# Mutations in a minibinder against a Thermotogae antitoxin

The target was an antitoxin from Thermotogae.

Target sequence: MDLSRVSFYSLADAKARFSQVVEEAKTKDVVVTKNGVPAVAVIDYEKYKKLMEFMDEILDTYLLDIGNVEKYLELKRYFEFNDSQEV

Starting minibinder: SMTREEKIEAIADGLQEANERGEPAPVPLVLKDENGRPVVLVVMPPPPNATRETYLERAEVALELAEAFEEEVSQ

Co-folded model of the target and the binder:
Amino acid sequence: MDLSRVSFYSLADAKARFSQVVEEAKTKDVVVTKNGVPAVAVIDYEKYKKLMEFMDEILDTYLLDIGNVEKYLELKRYFEFNDSQEV
Amino acid sequence: SMTREEKIEAIADGLQEANERGEPAPVPLVLKDENGRPVVLVVMPPPPNATRETYLERAEVALELAEAFEEEVSQ
């Protein structure tokens, strides 16, 4: 993974620099850390909406055809969608 | 209305229930920036061996961010 595409903020910095965090989220992945551990991702709404629309299509398919294990594995693949996996 | 602690507990409960079922369903929070445009907070699931304290900590981070963002926007 290319970490140069990710901006990290401590919780305190994210609270103090709200406008910068939101602006960066439009073009980069933004992660807020607590004690150096990633806790919350900040995502552009349009990107999130596309992800959720994609997930809804997958869930409809899997509710009809697939049991718990296969559903879980496909949802994990969906969250890794930047790896250009087929839908 | 919910207290702050009740909100934290609810977020942590949702995250823990999803994680224990093996579902990668982060709990999103939707906020609005200073221009009224929405942004989404996605709480990252803790590792499989995490304690309840970890779920509460991540829920609190998300809520603190949401409160800070809403305060700046709402005036």

All structures and effects on binding described here were computed with a model, and none was measured.

## V39->L

For the V39->L variant, predicted binding stayed about the same. Binder V39, on the second strand, lay against target V22. Leucine kept that contact and also reached target V42, while the pose shifted and binder R37 formed a salt bridge with target D44. The added contacts brought no clear benefit, and the starting design remained the current lead.

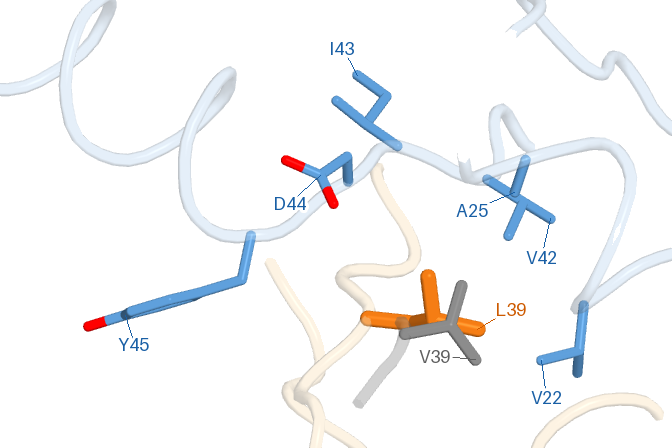
V39->L near target V22 and V42, with the old side chain in gray, the new one in orange and target residues in blue. In every panel, a dashed line is a polar contact in that particular model; a bond that most other predictions lack is treated as absent in the text.

## E57->Q

Predicted affinity after E57->Q stood level with that of the current lead. Binder E57, on the second helix, only grazed target K34 and N35, and glutamine found no lasting partner. A glutamate near a lysine can look important, but this charge apparently contributed little. The mutation was not kept.

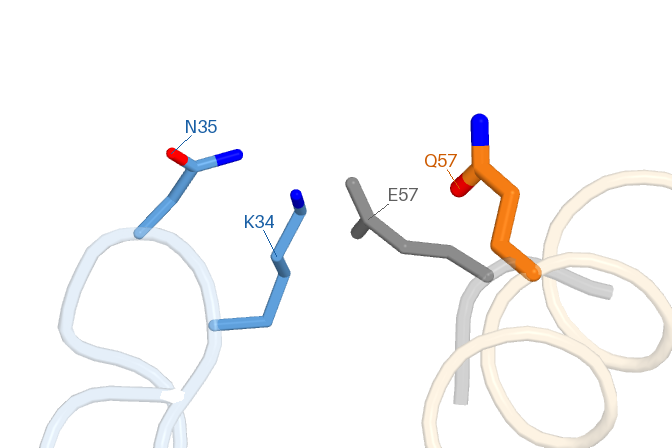
E57->Q beside target K34 and N35.

## M44->F

Within the binder, M44->F increased the predicted affinity. This loop residue, just past the second strand, made a backbone hydrogen bond to target A39 and rested on target V31, P38, A39 and A41. In a shifted pose, phenylalanine kept the hydrogen bond and most of the packing, exchanging target V31 for V40. A rigid, flat ring may cover these small nonpolar residues better than a flexible methionine does. This design became the current lead.

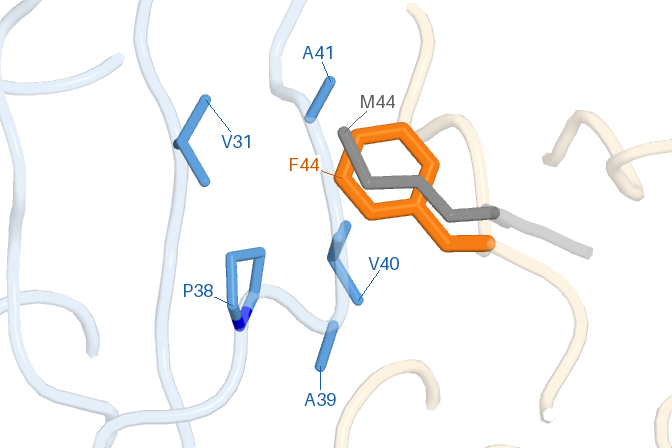
M44->F over target V31, P38, A39, V40 and A41.

## V61->F

The binder was next changed by V61->F, and the predicted result was weaker binding. In the current lead, V61 on the second helix touched target L11 and K34. Phenylalanine additionally reached target V32, T33, A39 and V40, but farther along the helix, binder F69 lost target V22. The ring may have gained its contacts at the expense of how the whole helix sat. Valine was retained.

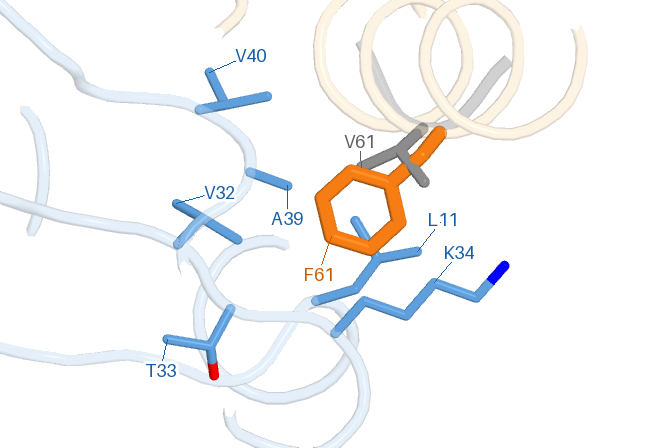
V61->F among target L11, V32, K34 and V40, with the old binder laid onto the new pose.

## V40->Y

For the V40->Y variant, predicted binding deteriorated sharply. Binder V40 was central to the pairing of the second strand with the target, hydrogen bonding through its backbone to target I43 while its side chain nestled against target Y45 and Y48. With tyrosine, no reliable complex emerged, so there were no new contacts to examine. Plausibly, a large ring could not fit beside those tyrosines with the strands still paired. The mutation was dropped.

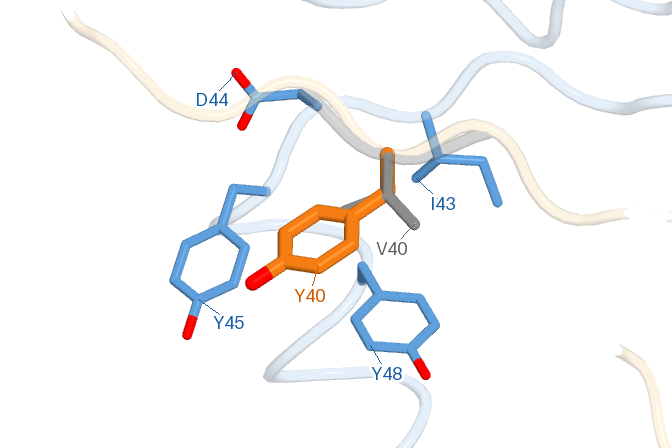
V40->Y near target I43, Y45 and Y48, with the variant laid onto the earlier design's pose.

## V43->E

Predicted affinity after V43->E fell far below that of the current lead. Binder V43, on the second strand, merely brushed target A39, yet the glutamate variant could not be placed on the target with confidence. So light a contact does not explain the loss. Glutamate favors strands less than valine and is costly to bury, so it may have unsettled the segment that pairs with the target. Valine stayed.

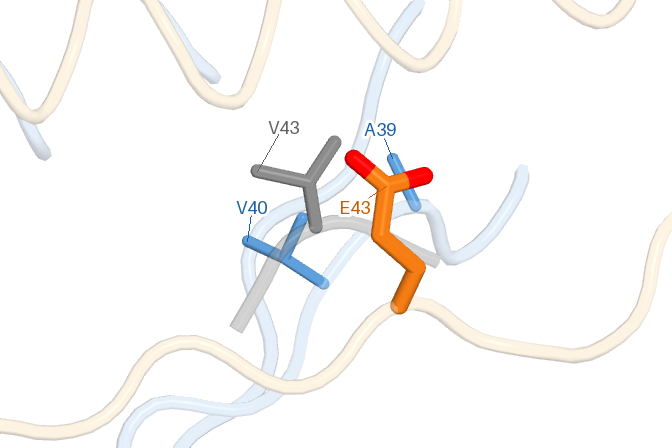
V43->E near target A39 and V40.

## E64->Q

The E64->Q change left the binder's predicted affinity essentially unaltered. Binder E64, on the second helix, leaned on target L11 and formed a salt bridge with target K15. Glutamine touched both and replaced the salt bridge with a hydrogen bond to K15. A neutral polar partner therefore seemed sufficient for this lysine, though it offered no advantage, and the current lead kept E64.

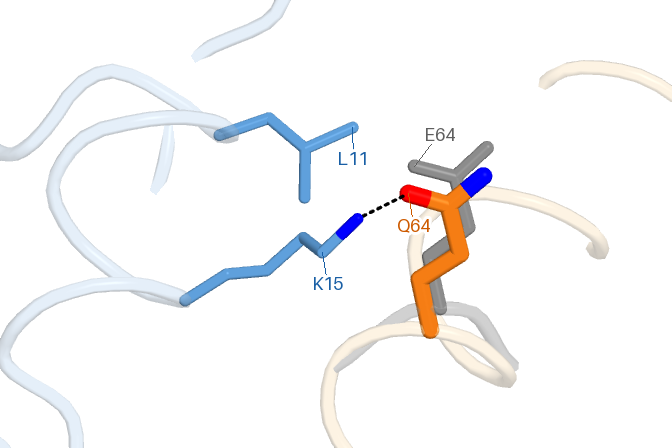
E64->Q beside target L11 and K15.

## L31->Y

With L31->Y on the binder's first strand, the model predicted impaired binding. Neither residue held a steady contact with the target. The differences appeared around target F18, which lost binder L65 and picked up binder E72. The effect was presumably indirect, perhaps because the larger, more polar side chain disturbed the packing behind the binder's second helix. The mutation was set aside.

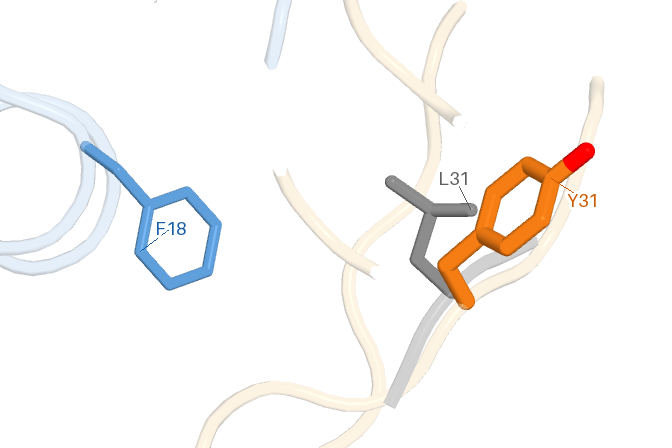
L31->Y with target F18 nearby.

## P28->T

For the P28->T variant, predicted binding improved. Binder P28, on the first strand, had rested on target Y48. Threonine instead made a backbone hydrogen bond to S84, near the target's C terminus. The pose shifted, bringing binder V40 against target I43 and binder V43 against target V40, while binder L65 left target A14.

Threonine suits a strand and has the backbone NH that proline lacks. The gain could have come from the new bond or from closer packing along the paired strands. This design became the current lead, carrying M44->F/P28->T.

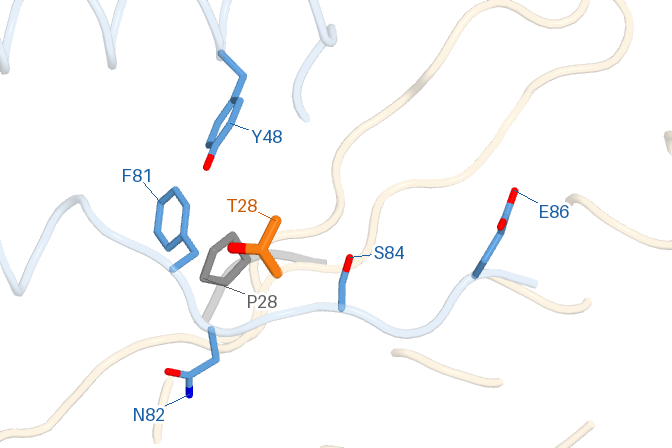
P28->T near target Y48, F81 and S84.

## T28->E

Predicted affinity after T28->E stood below that of the current lead. Glutamate packed against target Y48 and hydrogen bonded to it, but the backbone bond to target S84 disappeared, as did the packing of binder V40 on target I43. Glutamate also has a backbone NH, so simply removing proline was evidently not enough. Threonine's short, branched shape probably mattered, and it was retained.

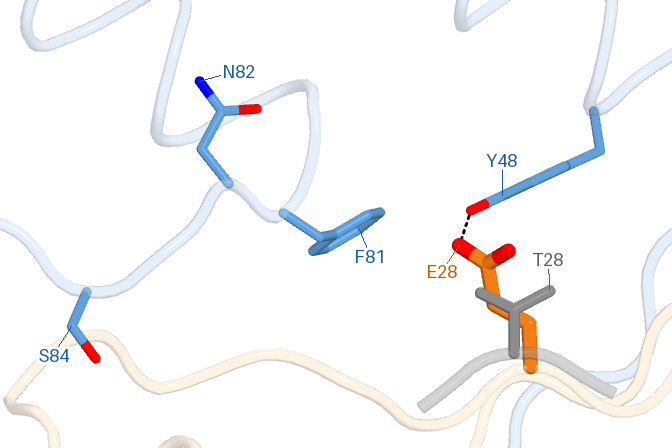
T28->E near target Y48 and S84.

## E64->M

In the binder's second helix, E64->M decreased the predicted affinity. Methionine lay against target L11 and K15, but could not replace the salt bridge to the lysine. Together with the tolerated glutamine, this suggested that target K15 wanted a good hydrogen bond acceptor, charged or not, and that nonpolar contact alone was a poor substitute. E64 stayed.

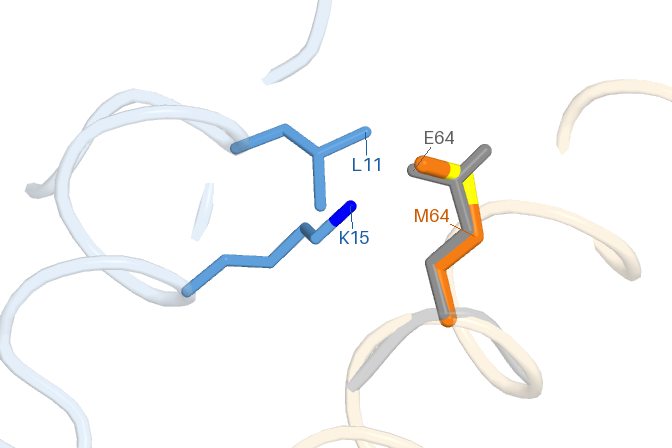
E64->M beside target L11 and K15.

## E72->D

Shortening a binder side chain with E72->D had no net effect on predicted binding. E72, late in the second helix, hydrogen bonded to target S19. Aspartate, with the same charge but less reach, gave up that bond and settled against target F18. The bond to S19 thus appeared dispensable, and the current lead was unchanged.

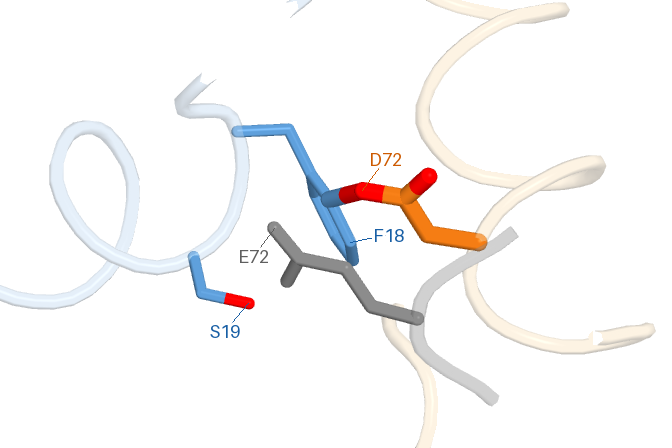
E72->D beside target F18 and S19.

## V61->L

For the V61->L variant, predicted binding deteriorated greatly. Leucine kept valine's contacts with target L11, K34 and A39 and added target V40. Elsewhere, binder L65 moved from target F18 to A14, binder E64 lost its packing on target L11, and binder V40 lost target I43.

As with phenylalanine, a larger residue touched more locally while contacts farther along the helix gave way. Leucine cost more than the bulkier ring had in an earlier lead, so shape probably mattered as well as volume. Valine was kept.

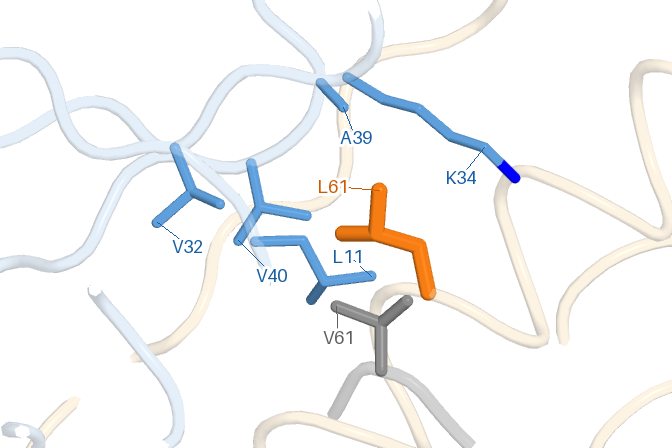
V61->L among target L11, K34, A39 and V40.

## V40->T

Predicted affinity after V40->T was lower than that of the current lead. Threonine preserved the backbone hydrogen bond to target I43 and the contact with target Y48, but no longer packed on target I43 or Y45. Binder V43 also lost target V40. Threonine is nearly valine's shape, with a hydroxyl in place of a methyl, so the site seemed to need nonpolar character as well as the compactness suggested by the tyrosine variant. The mutation was discarded.

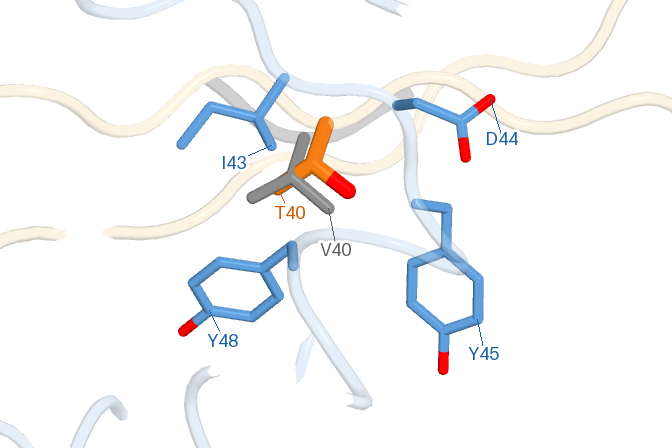
V40->T near target I43, Y45 and Y48.

## K7->G

Within the binder, K7->G did not appreciably alter the predicted affinity. Position 7 lay on the first helix and had no lasting target contact in either form, although binder V61 gained a contact with target V40. Glycine generally destabilizes helices, so an unchanged interface says little about its cost to folding. Lysine was retained.

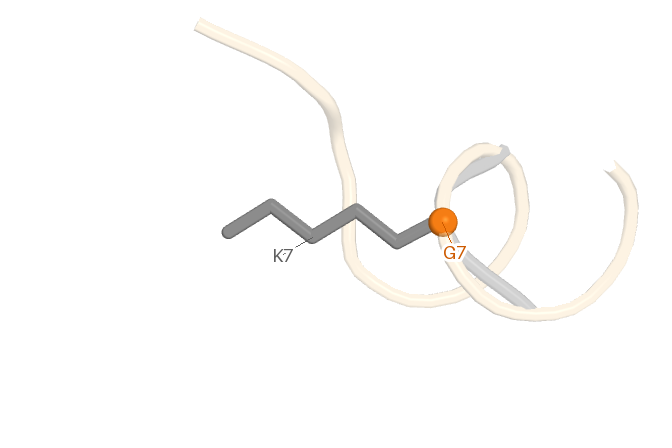
K7->G, with the old binder laid onto the new pose and no target residue close enough to be drawn.

## P26->V

The binder was then changed by P26->V, which weakened predicted binding. P26, in the loop before the first strand, sat against target F81. Valine met target L63 instead, the pose shifted, and binder V43 lost target V40. Proline often packs well on aromatic rings and also restrains a loop, and either property may have been missed. P26 stayed.

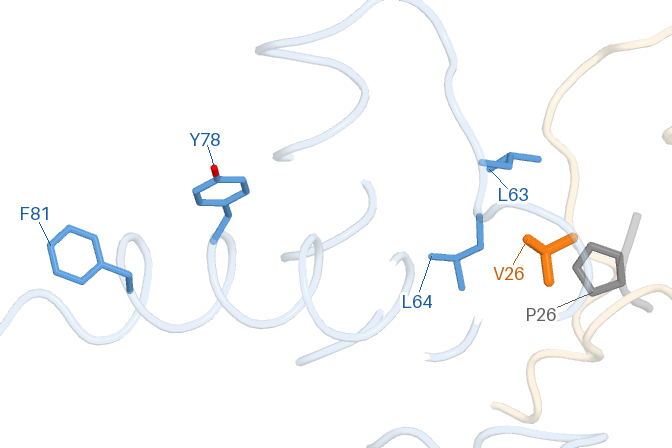
P26->V near target L63, Y78 and F81.

## L29->K

For the L29->K variant, predicted binding declined. Binder L29, on the first strand, only skimmed target Q85, and lysine had no stable target partner. Yet binder V40, V43 and L65 lost their packing on target I43, V40 and F18, respectively. New contacts from binder P38 to target Y45 and binder V73 to target F18 apparently did not compensate. Like L31, this leucine may have supported the binding face from within the binder, and it was kept.

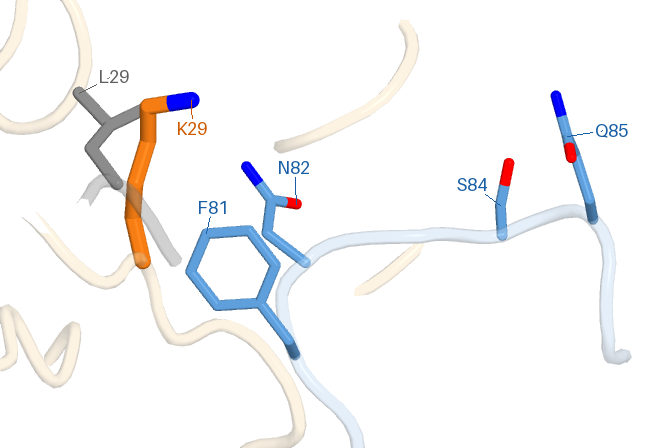
L29->K near target F81, S84 and Q85.

## P38->Y

Predicted affinity after P38->Y rose above that of the current lead. Binder P38, early in the second strand, lay against target Y45, and tyrosine kept the same partner. Binder V30 now also touched Y45, and binder V61 reached target V40. Binder R37 no longer sat close to the like charge of target K26, while binder E72 lost its hydrogen bond to target S19.

A broader aromatic surface against Y45 and relief of the repulsion could both have helped. This design became the current lead, carrying M44->F/P28->T/P38->Y.

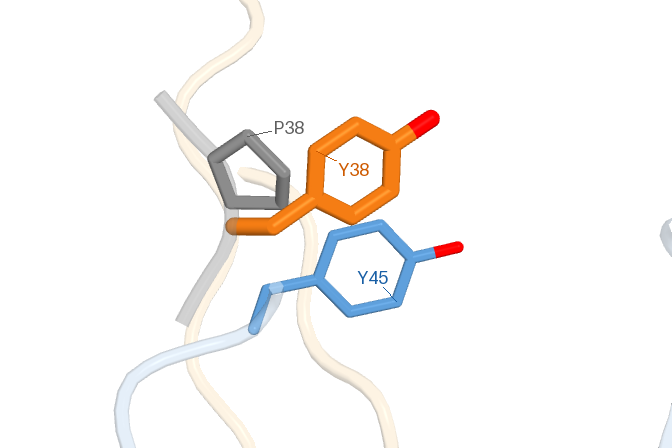
P38->Y beside target Y45.

## L41->F

The L41->F change left the binder's predicted affinity about where it was. Binder L41, on the second strand, touched target V40 and V42, and phenylalanine extended this to target F18. The pose shifted, however, and binder L65 lost F18, binder V39 lost target V22, and binder E64 lost its packing on target K15. The ring seemed to redistribute contacts without improving the fit, and leucine stayed.

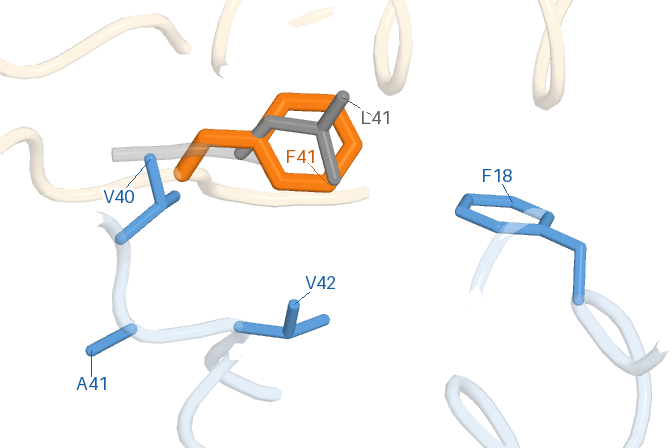
L41->F near target F18, V40 and V42.

## The final design

The best design overall carried P28->T/P38->Y/M44->F. It was predicted to bind far better than the starting minibinder, with a confidently modelled interface.

Final sequence: SMTREEKIEAIADGLQEANERGEPAPVTLVLKDENGRYVVLVVFPPPPNATRETYLERAEVALELAEAFEEEVSQ

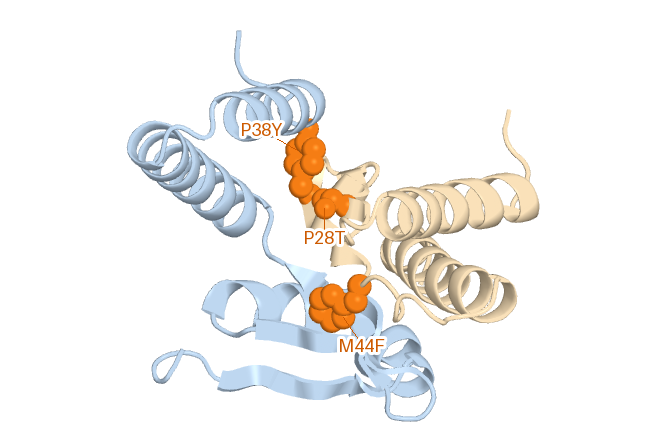
The whole final complex, with the target in pale blue, the binder in pale orange and the side chains that differ from the start as orange spheres.

## What this target wants from a binder

The predictions favored a binder that paired with the target's strand, through backbone hydrogen bonds from binder V40, V42 and F44 to target I43, A41 and A39, respectively. Binder position 40 did best with a compact, nonpolar valine, and position 43 with valine rather than glutamate. Aromatic residues were favored at both ends of this segment, with tyrosine at binder 38 against target Y45 and phenylalanine at binder 44 over target P38 through A41. Threonine was preferred at binder 28, although in the final model it rested on target Y48, so its earlier bond to target S84 may not have been essential.

The binder's second helix supplied the other half of the interface, with V61, L65, A68 and F69 covering a largely nonpolar surface that included target L11, F18, V22, V32 and V40. Valine was favored at binder 61, and glutamate or glutamine at binder 64, facing target K15.

The predictions argued against enlarging binder V40 or V61, putting a hydroxyl at 40, or removing the polar group at 64. They also favored keeping binder P26, and L29 and L31 even though these leucines hardly met the target. Extra contacts were a poor guide by themselves, since larger residues at binder 39, 41 and 61 all touched more of the target without improving predicted binding.